The target is the polyisoprenoid-binding protein YceI from Chitinophagaceae.

Target sequence: MKAVFTAIVLLTGFFTLNAQQYKPVDEQSEVKFTIKNFGINTNGTLNGLKGTIKFDPANLSASSFNVTVDVNTINTGVDGRDNHLRREEYFDVAKYPLIRFVSSSIEKNGNSYIAKGNLTIKAVTKSISIPFTVNRSADEIIFSGEFNINRKDFGVGGSSAVMGSNVDVSLKVSAVKE

Starting binder: MSVRERVYRRLREELEKNPDLTPDEKRQLLDAFEYAVDTGQLDALLQSQNPIVRRNRALLERFAAEVQSQ

Folding the sequences together gives this model.
């Protein structure tokens, strides 16, 4: 009786304790943002994507995201703007080189998913929800999501005569099994 | 000190002397000017419909002329 119970517990425990782990592939991923600049959309990118992705659609309770991007890589296509955004008044990259997202839960939402978690920019952490879809192949997984933030909520500049406060973010995260 | 840094410092000094501007308005005007210089968008700044820029256009035009004369 006890030996049979122990074997069942080990099998179910091993299965329920783990979700497939993936490593982001920065060079195949894309973190894009859009902000108004004198009322006109300006696009930018962030790179240096790193972290740990655990995802199993059959075991969302064991799934999690803990990822960063390197703010030093900010690129809007204009060197002067990129340098301006690195200043203390904006991203203050000398002090805060990373943006981090740490999921608290991943939930199914029809044919898609929602990652609820904490976004940290500079010294400010805010709860956000990131809706996303998944495209899987044998060895690769692609997460695609979108969200928006108000940059002023994170202390990334104040009220501005030139730059809008709404930032639209588009994510394409390519990752491989570990 | 670079030419741009000298212009930015003199603009800051001029803004600090203006009793009709709040500290936040002074910050916004200086940031907008520096941003426009750094991005090559001084013309867009000087044509802006933003109320604080419009009210201070003559001042911004003076300092823009200094940058552009370099």
């Amino acid at each position: 009786m006890k030996a049979v119970f122990t074997a069942i517990v080990l099998l179910t425990g091993f299965f329920t304790l783990n979700a497939q782990q993936y490593k982001p592939v920065d060079e195949q991923s894309e973190v894009k943002f859009t902000i108004k600049n004198f009322g006109i959309n300006t696009n930018g990118t962030l790179n240096g994507l790193k972290g740990t992705i655990k995802f199993d659609p059959a075991n969302l309770s064991a799934s999690s995201f803990n990822v960063t991007v390197d703010v030093n890589t900010i690129n809007t296509g204009v060197d002067g703007r990129d340098n301006h955004l690195r200043r203390e008044e904006y991203f203050d990259v000398a002090k805060y080189p990373l943006i981090r997202f740490v999921s608290s839960s991943i939930e199914k939402n029809g044919n898609s998913y929602i990652a609820k978690g904490n976004l940290t920019i500079k010294a400010v952490t805010k709860s956000i929800s990131i809706p996303f879809t998944v495209n899987r192949s044998a060895d690769e997984i692609i997460f695609s999501g979108e969200f928006n933030i108000n940059r002023k909520d994170f202390g990334v500049g104040g009220s501005s005569a030139v730059m809008g406060s709404n930032v639209d973010v588009s994510l394409k995260v390519s990752a491989v099994k570990e | 000190m670079s030419v741009r840094e000298r212009v930015y410092r003199r603009l800051r000094e001029e803004l600090e002397k203006n009793p009709d501007l709040t500290p936040d308005e002074k910050r916004q005007l200086l940031d907008a000017f520096e941003y426009a210089v750094d991005t090559g968008q001084l013309d867009a700044l000087l044509q802006s419909q933003n109320p604080i820029v419009r009210r201070n256009r003559a001042l911004l035009e003076r300092f823009a002329a200094e940058v552009q004369s370099q």

Every structure and every effect on binding described here is a computational prediction, not a measurement.

Does predicted binding survive Y8→N/A36→M/S48→P intact? Binder Y8 has no steady target contact, while A36 grazes target F38 and S48 grazes target A161. No, it weakens greatly, and the starting design remains the current lead. The mutant cannot be placed reliably. Methionine may crowd F38, or proline may distort the binder's loop, but these effects cannot be separated.

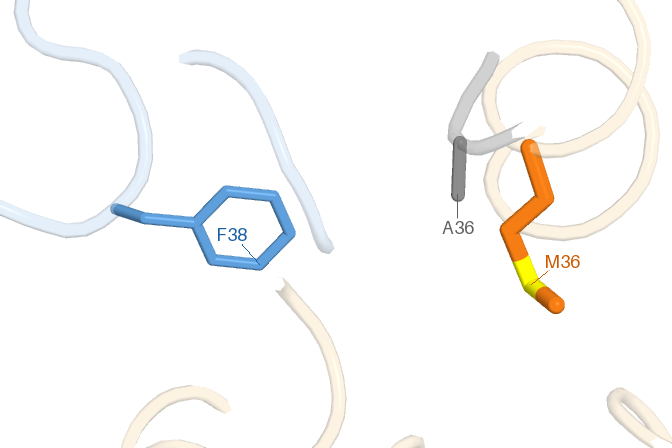
A36→M beside target F38, with the old side chain gray, the new one orange and target residues blue. Dashes in these pictures mark polar contacts in a single prediction; the discussion ignores those that don't recur across predictions.

Is R27→M/N50→D a predicted gain, a loss or neutral? Binder R27 rests on target G158 and hydrogen-bonds to the S159 backbone, while N50 lies against target A161. A large loss, with no dependable pose. Methionine's side chain cannot donate that bond, and aspartate brings charge next to a nonpolar methyl group, so either could contribute.

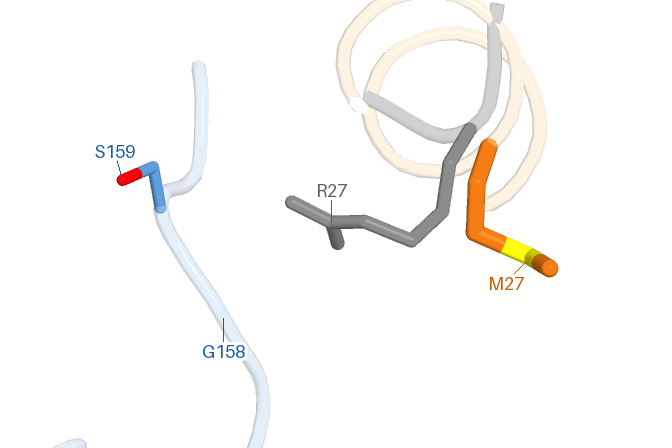
R27→M, overlaid on the lead's pose, with target G158 and S159.

How does Y8→F/R27→V/L45→F affect modelled binding? Binder Y8 makes no lasting contact, R27 holds the target's G158–S159 stretch, and L45 leans on target F38. Binding is predicted to be impaired. The binder shifts to a different pose, where F45 meets target F38 and I40 but neither F8 nor V27 makes steady contact. Losing arginine's reach may help explain the shift.

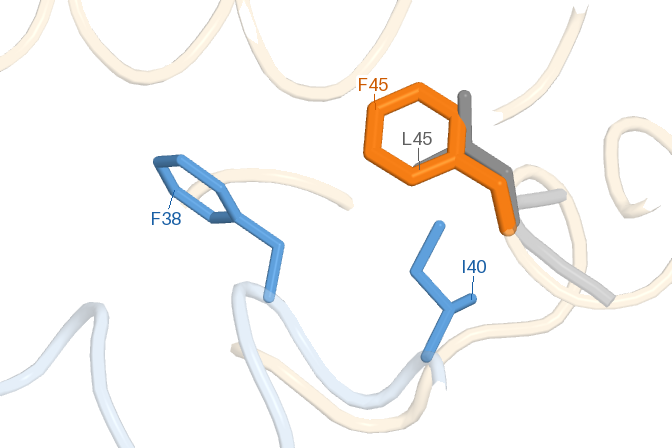
L45→F with target F38 and I40, the old binder overlaid on the new pose.

Does predicted binding withstand E34→R/L45→K? Binder E34 forms a salt bridge with target R87, and L45 touches target F38. No, it falls sharply, and no credible complex emerges. Both mutations look unsuitable, since one sets a positive charge against R87 and the other replaces a hydrophobic contact with a charged side chain.

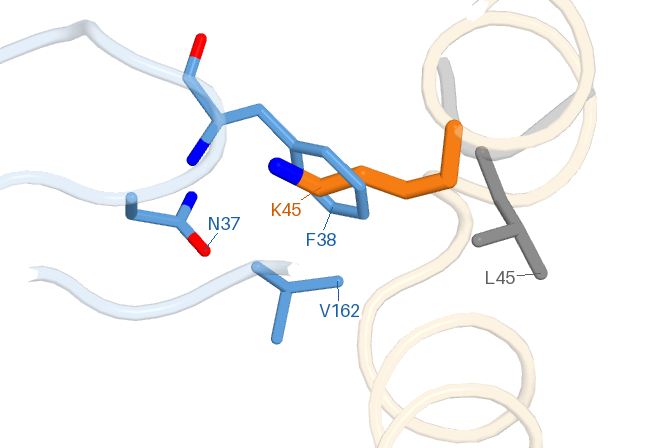
L45→K, overlaid on the lead's pose, near target N37, F38 and V162.

Would you expect a gain, a loss or no change from A36→K/Q41→R? Binder A36 just reaches target F38, while Q41 lies against that ring and hydrogen-bonds to target N37. The prediction is a large loss, with the binder's position uncertain. Lysine may be too long for the space at 36, or the added positive charge may sit badly near target R81.

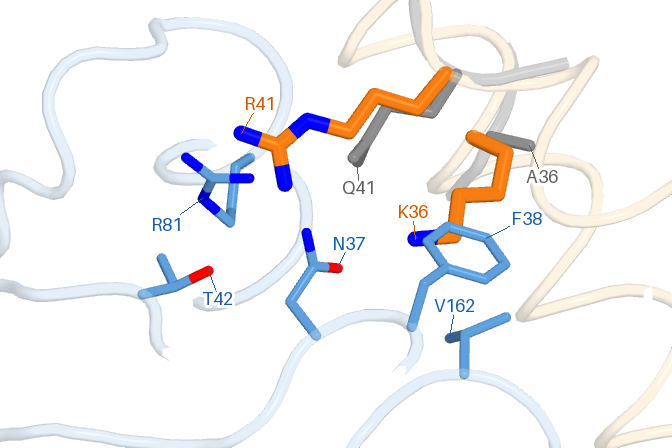
Q41→R and A36→K, overlaid on the lead's pose, with target N37, F38, T42, R81 and V162.

What does L45→F do on its own, replacing the binder leucine that meets target F38? Predicted binding is severely impaired, and the pose becomes unreliable. This time the cause is a single mutation. Aromatic rings can pair well, but this spot seems unable to take a rigid ring in the original arrangement, consistent with the shifted pose seen earlier with F45.

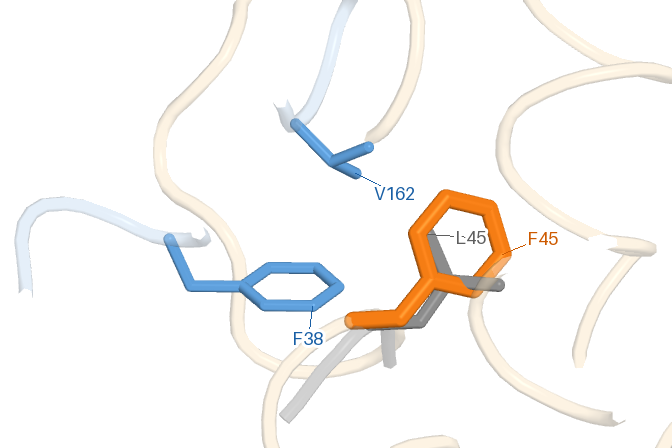
L45→F near target F38 and V162.

Is modelled binding preserved by D24→L/Y35→F/L45→M? Binder D24 brushes target S159 and L45 contacts target F38. Y35 nestles among target N37, F38, R81, H84, V162 and M163, hydrogen-bonding to N37 and R81. No, it weakens. F35 keeps most of the packing but loses those bonds and the F38 contact. M45 still meets F38, and binder A36 now packs there too, but L24 has no steady partner. Binder R27 and Q28 also let go of S159. The missing tyrosine hydroxyl is a plausible cause, though not an isolated one.

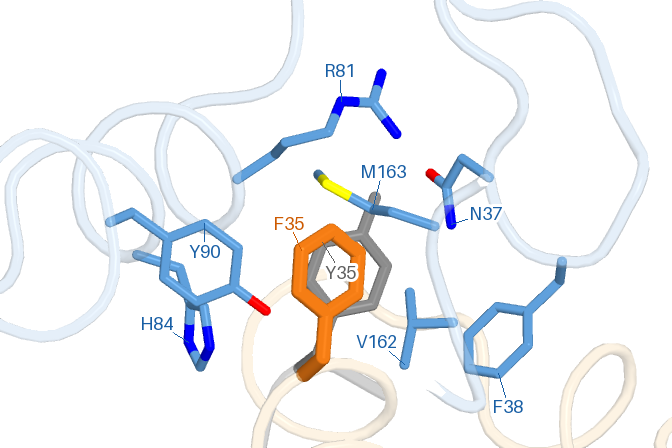
Y35→F among target N37, F38, R81, H84, Y90, V162 and M163.

Does R27→M/A44→G count as a predicted gain, a loss or neutral? Binder R27 bonds to the target S159 backbone, and A44 sets its methyl against target F38. A heavy loss, without a trustworthy pose. Glycine removes that methyl and tends to loosen helices. Each mutant lacking R27 so far has fared worse, though always with other mutations present.

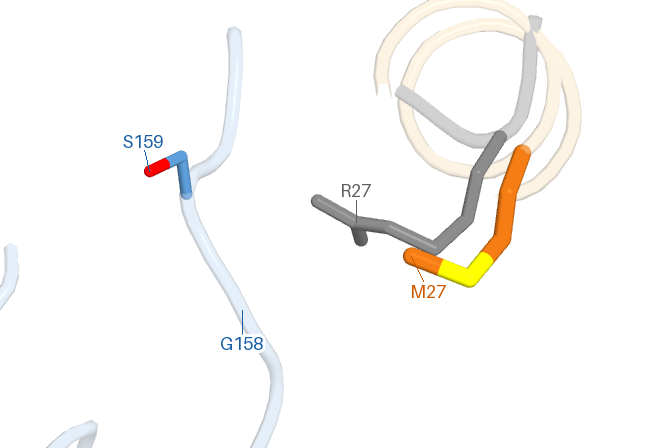
R27→M beside target G158 and S159, overlaid on the lead's pose.

What becomes of predicted binding with E34→F/D38→Y/L45→A? Binder E34 and D38 both form salt bridges with target R87, D38 also touches target G80 and hydrogen-bonds to H84, and L45 meets target F38. It is badly impaired, and no placement is convincing. The likely trouble is that R87 loses its acidic partners while the cover over F38 shrinks.

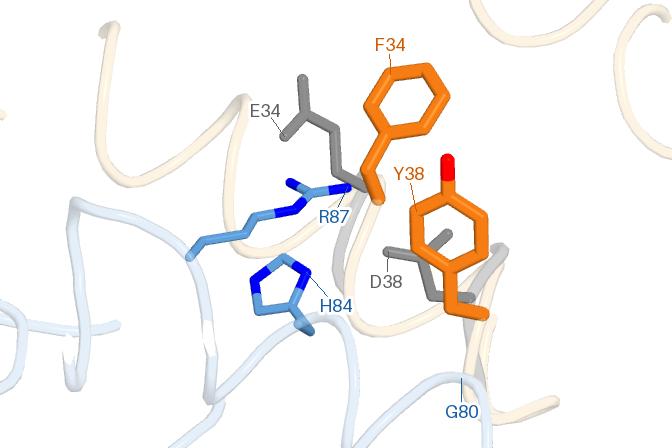
D38→Y and E34→F, overlaid on the lead's pose, with target G80, H84 and R87.

Does predicted binding hold up under Q28→R/Q41→N? Binder Q28 rests on target S159, and Q41 contacts target N37 and F38. No, it drops steeply, leaving the pose unresolved. Arginine may be too bulky beside S159, or asparagine too short to cover F38 as glutamine does.

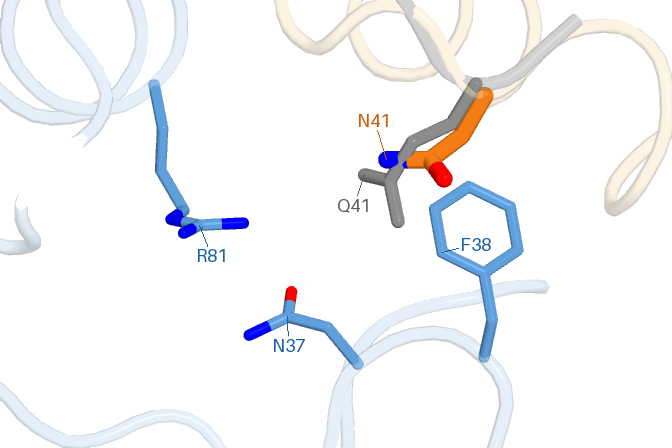
Q41→N near target N37, F38 and R81.

Where does E34→T/N50→F fall among gain, loss and neutral? Binder E34 pairs with target R87, and N50 touches target A161. It is predicted to be about neutral, so the starting design is still the current lead. T34 only skims target H84 and R87, while F50 keeps the A161 contact. The salt bridge from 34 may be dispensable, perhaps because binder D38 also serves R87, or F50 may offset its loss.

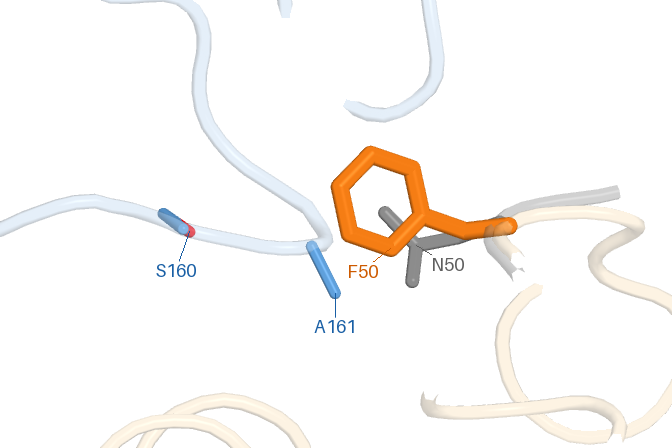
N50→F beside target S160 and A161.

How does modelled binding respond to Q41→R/S48→V? Binder Q41 bonds to target N37 and lies on F38, while S48 scarcely reaches target A161. Predicted binding improves, and this mutant becomes the current lead. R41 keeps the F38 contact but drops the hydrogen bond. V48 lightly touches target F38, A161 and V162, and binder A32 and A36 settle against target V162 and F38 respectively. Valine plausibly suits this nonpolar patch, although the credit is shared. Since R41 is tolerated here, A36→K becomes the likelier culprit in the earlier pair.

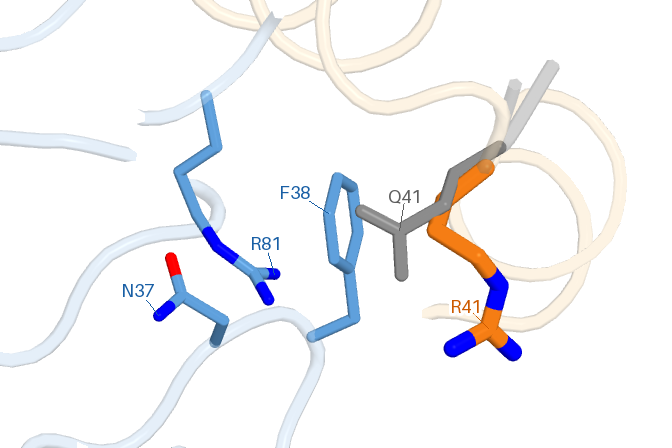
Q41→R with target N37, F38 and R81.

Does predicted binding come through Q28→N/E34→I/N50→I intact? In the current lead, binder Q28 touches target S159, E34 pairs with target R87, and N50 meets target A161. No, it weakens. N28 contacts target S160 and bonds to the A161 backbone, I34 rests on target H84, and I50 stays on A161. The salt bridge is gone, but it was also gone in the neutral T34 mutant, so the contacts do not fully explain the decline.

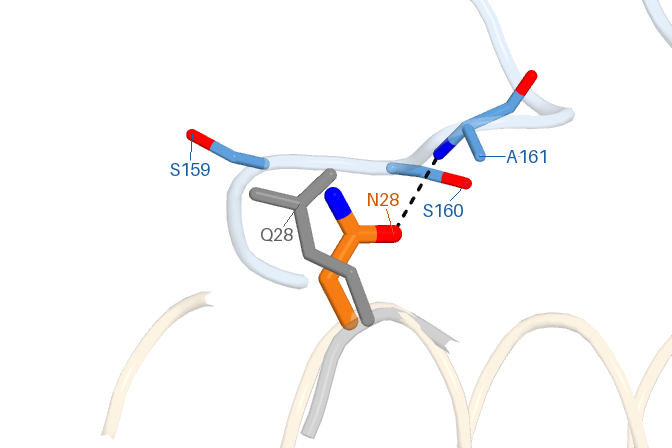
Q28→N beside target S159, S160 and A161.

Is Y35→H a gain, a loss or neutral in the prediction? Binder Y35 hydrogen-bonds to target N37 and fits among F38, R81, H84, V162 and M163. A large loss from this mutation alone, with no reliable pose. Histidine is smaller and more polar, and probably neither fills the site nor reaches N37. Together with the F35 mutant, this suggests that both tyrosine's ring and its hydroxyl matter.

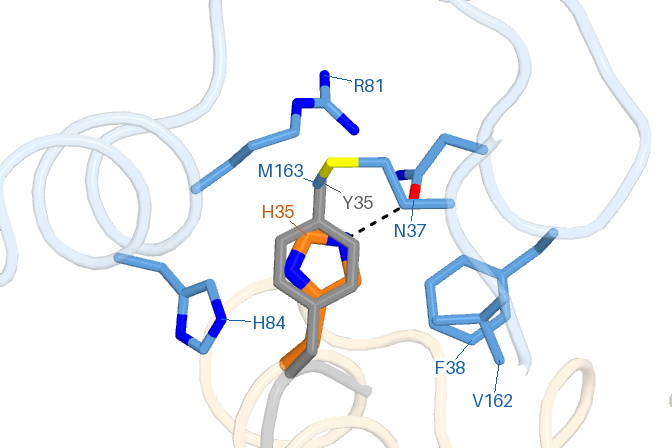
Y35→H among target N37, F38, R81, H84, V162 and M163.

How would you characterise predicted binding after D31→E/E34→D/R41→Q? Binder D31 hydrogen-bonds to target Y90, E34 pairs with target R87, and R41 lies on target F38. Improved, and this mutant takes over as the current lead, keeping V48. E31 packs against Y90 and bonds to both Y90 and target H84, while D34 preserves the salt bridge. The restored Q41 stays on F38 and bonds to target R81. Binder Q28 gains contact with target S160 and a bond to the A161 backbone, although binder R4 comes close to the like-charged target R87. Better-matched side-chain lengths may explain the gain, but no mutation is tested alone.

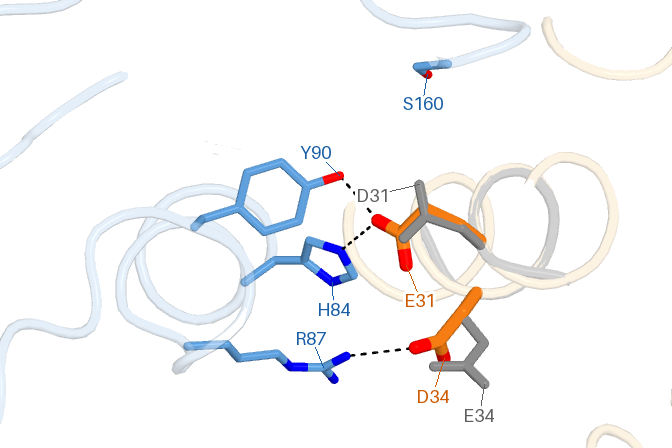
D31→E and E34→D with target H84, R87, Y90 and S160.

Does predicted binding survive T39→S, at a binder position that rests against target R81? Yes, and it improves, making this mutant the current lead. S39 keeps the R81 contact, and binder D38 gains a backbone-to-backbone hydrogen bond with R81. Binder D34 now packs against target H84, and V48 against target V162. Removing threonine's methyl probably lets the binder's helix sit closer.

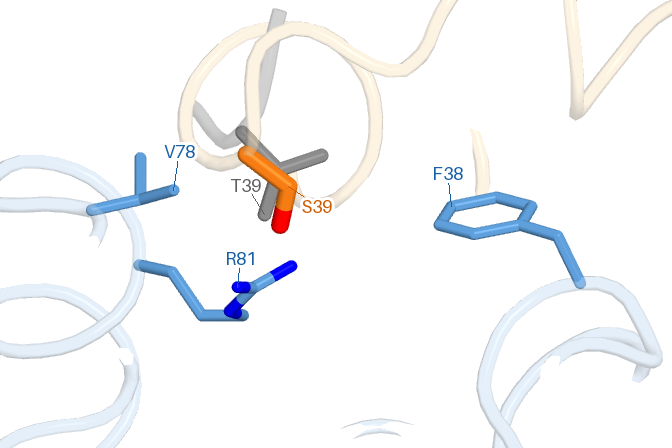
T39→S near target F38, V78 and R81.

Is Q28→W/A36→L expected to be a gain, a loss or neutral? Binder Q28 touches target S159 and bonds to the A161 backbone, while A36 fits against target F38. A large predicted loss, with no dependable pose, so the current lead stands. Both mutations add bulk at close contacts. Every larger residue tried at 36 has accompanied a steep decline, though never as a lone mutation.

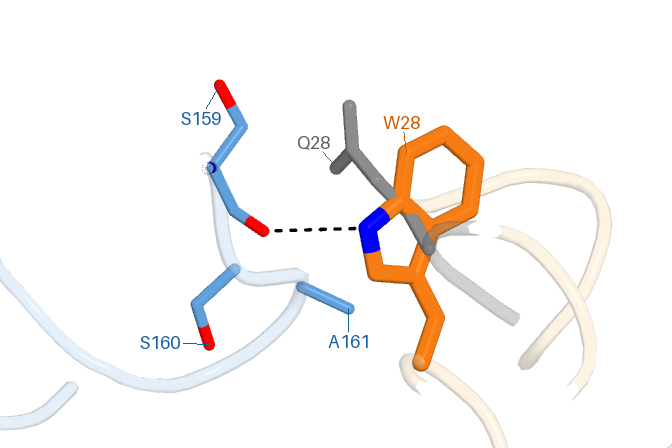
Q28→W beside target S159, S160 and A161.

The best design overall is the T39→S mutant. It differs from the start by D31→E/E34→D/T39→S/S48→V, has a confidently modelled interface, and is predicted to bind far better.

Final binder: MSVRERVYRRLREELEKNPDLTPDEKRQLLEAFDYAVDSGQLDALLQVQNPIVRRNRALLERFAAEVQSQ

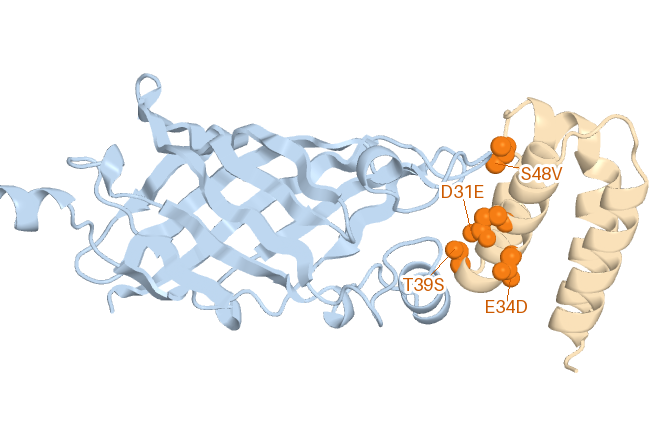
The whole final complex, with the target pale blue, the binder pale orange and side chains that differ from the start as orange spheres.

The predictions favor a binder that centres Y35 among target N37, F38, R81, H84 and M163, with its hydroxyl bonding to N37. Around target F38 and V162 they favor modest nonpolar side chains, namely binder A32, A36, A44, L45 and V48, with Q41 covering F38 and reaching R81. The target's H84, R87 and Y90 suit acidic partners at binder 31, 34 and 38, though 34 is somewhat forgiving. A small serine at 39 fits beside target R81, and binder R27 and Q28 supply hydrogen bonds to the backbone of the target's S159–A161 loop.

The clearest things to avoid are histidine at binder 35 and phenylalanine at 45. Evidence from combined mutations also argues against bulk at 28 or 36, losing R27, removing the acids at 34 and 38 together, and placing positive charge at 34 or 45.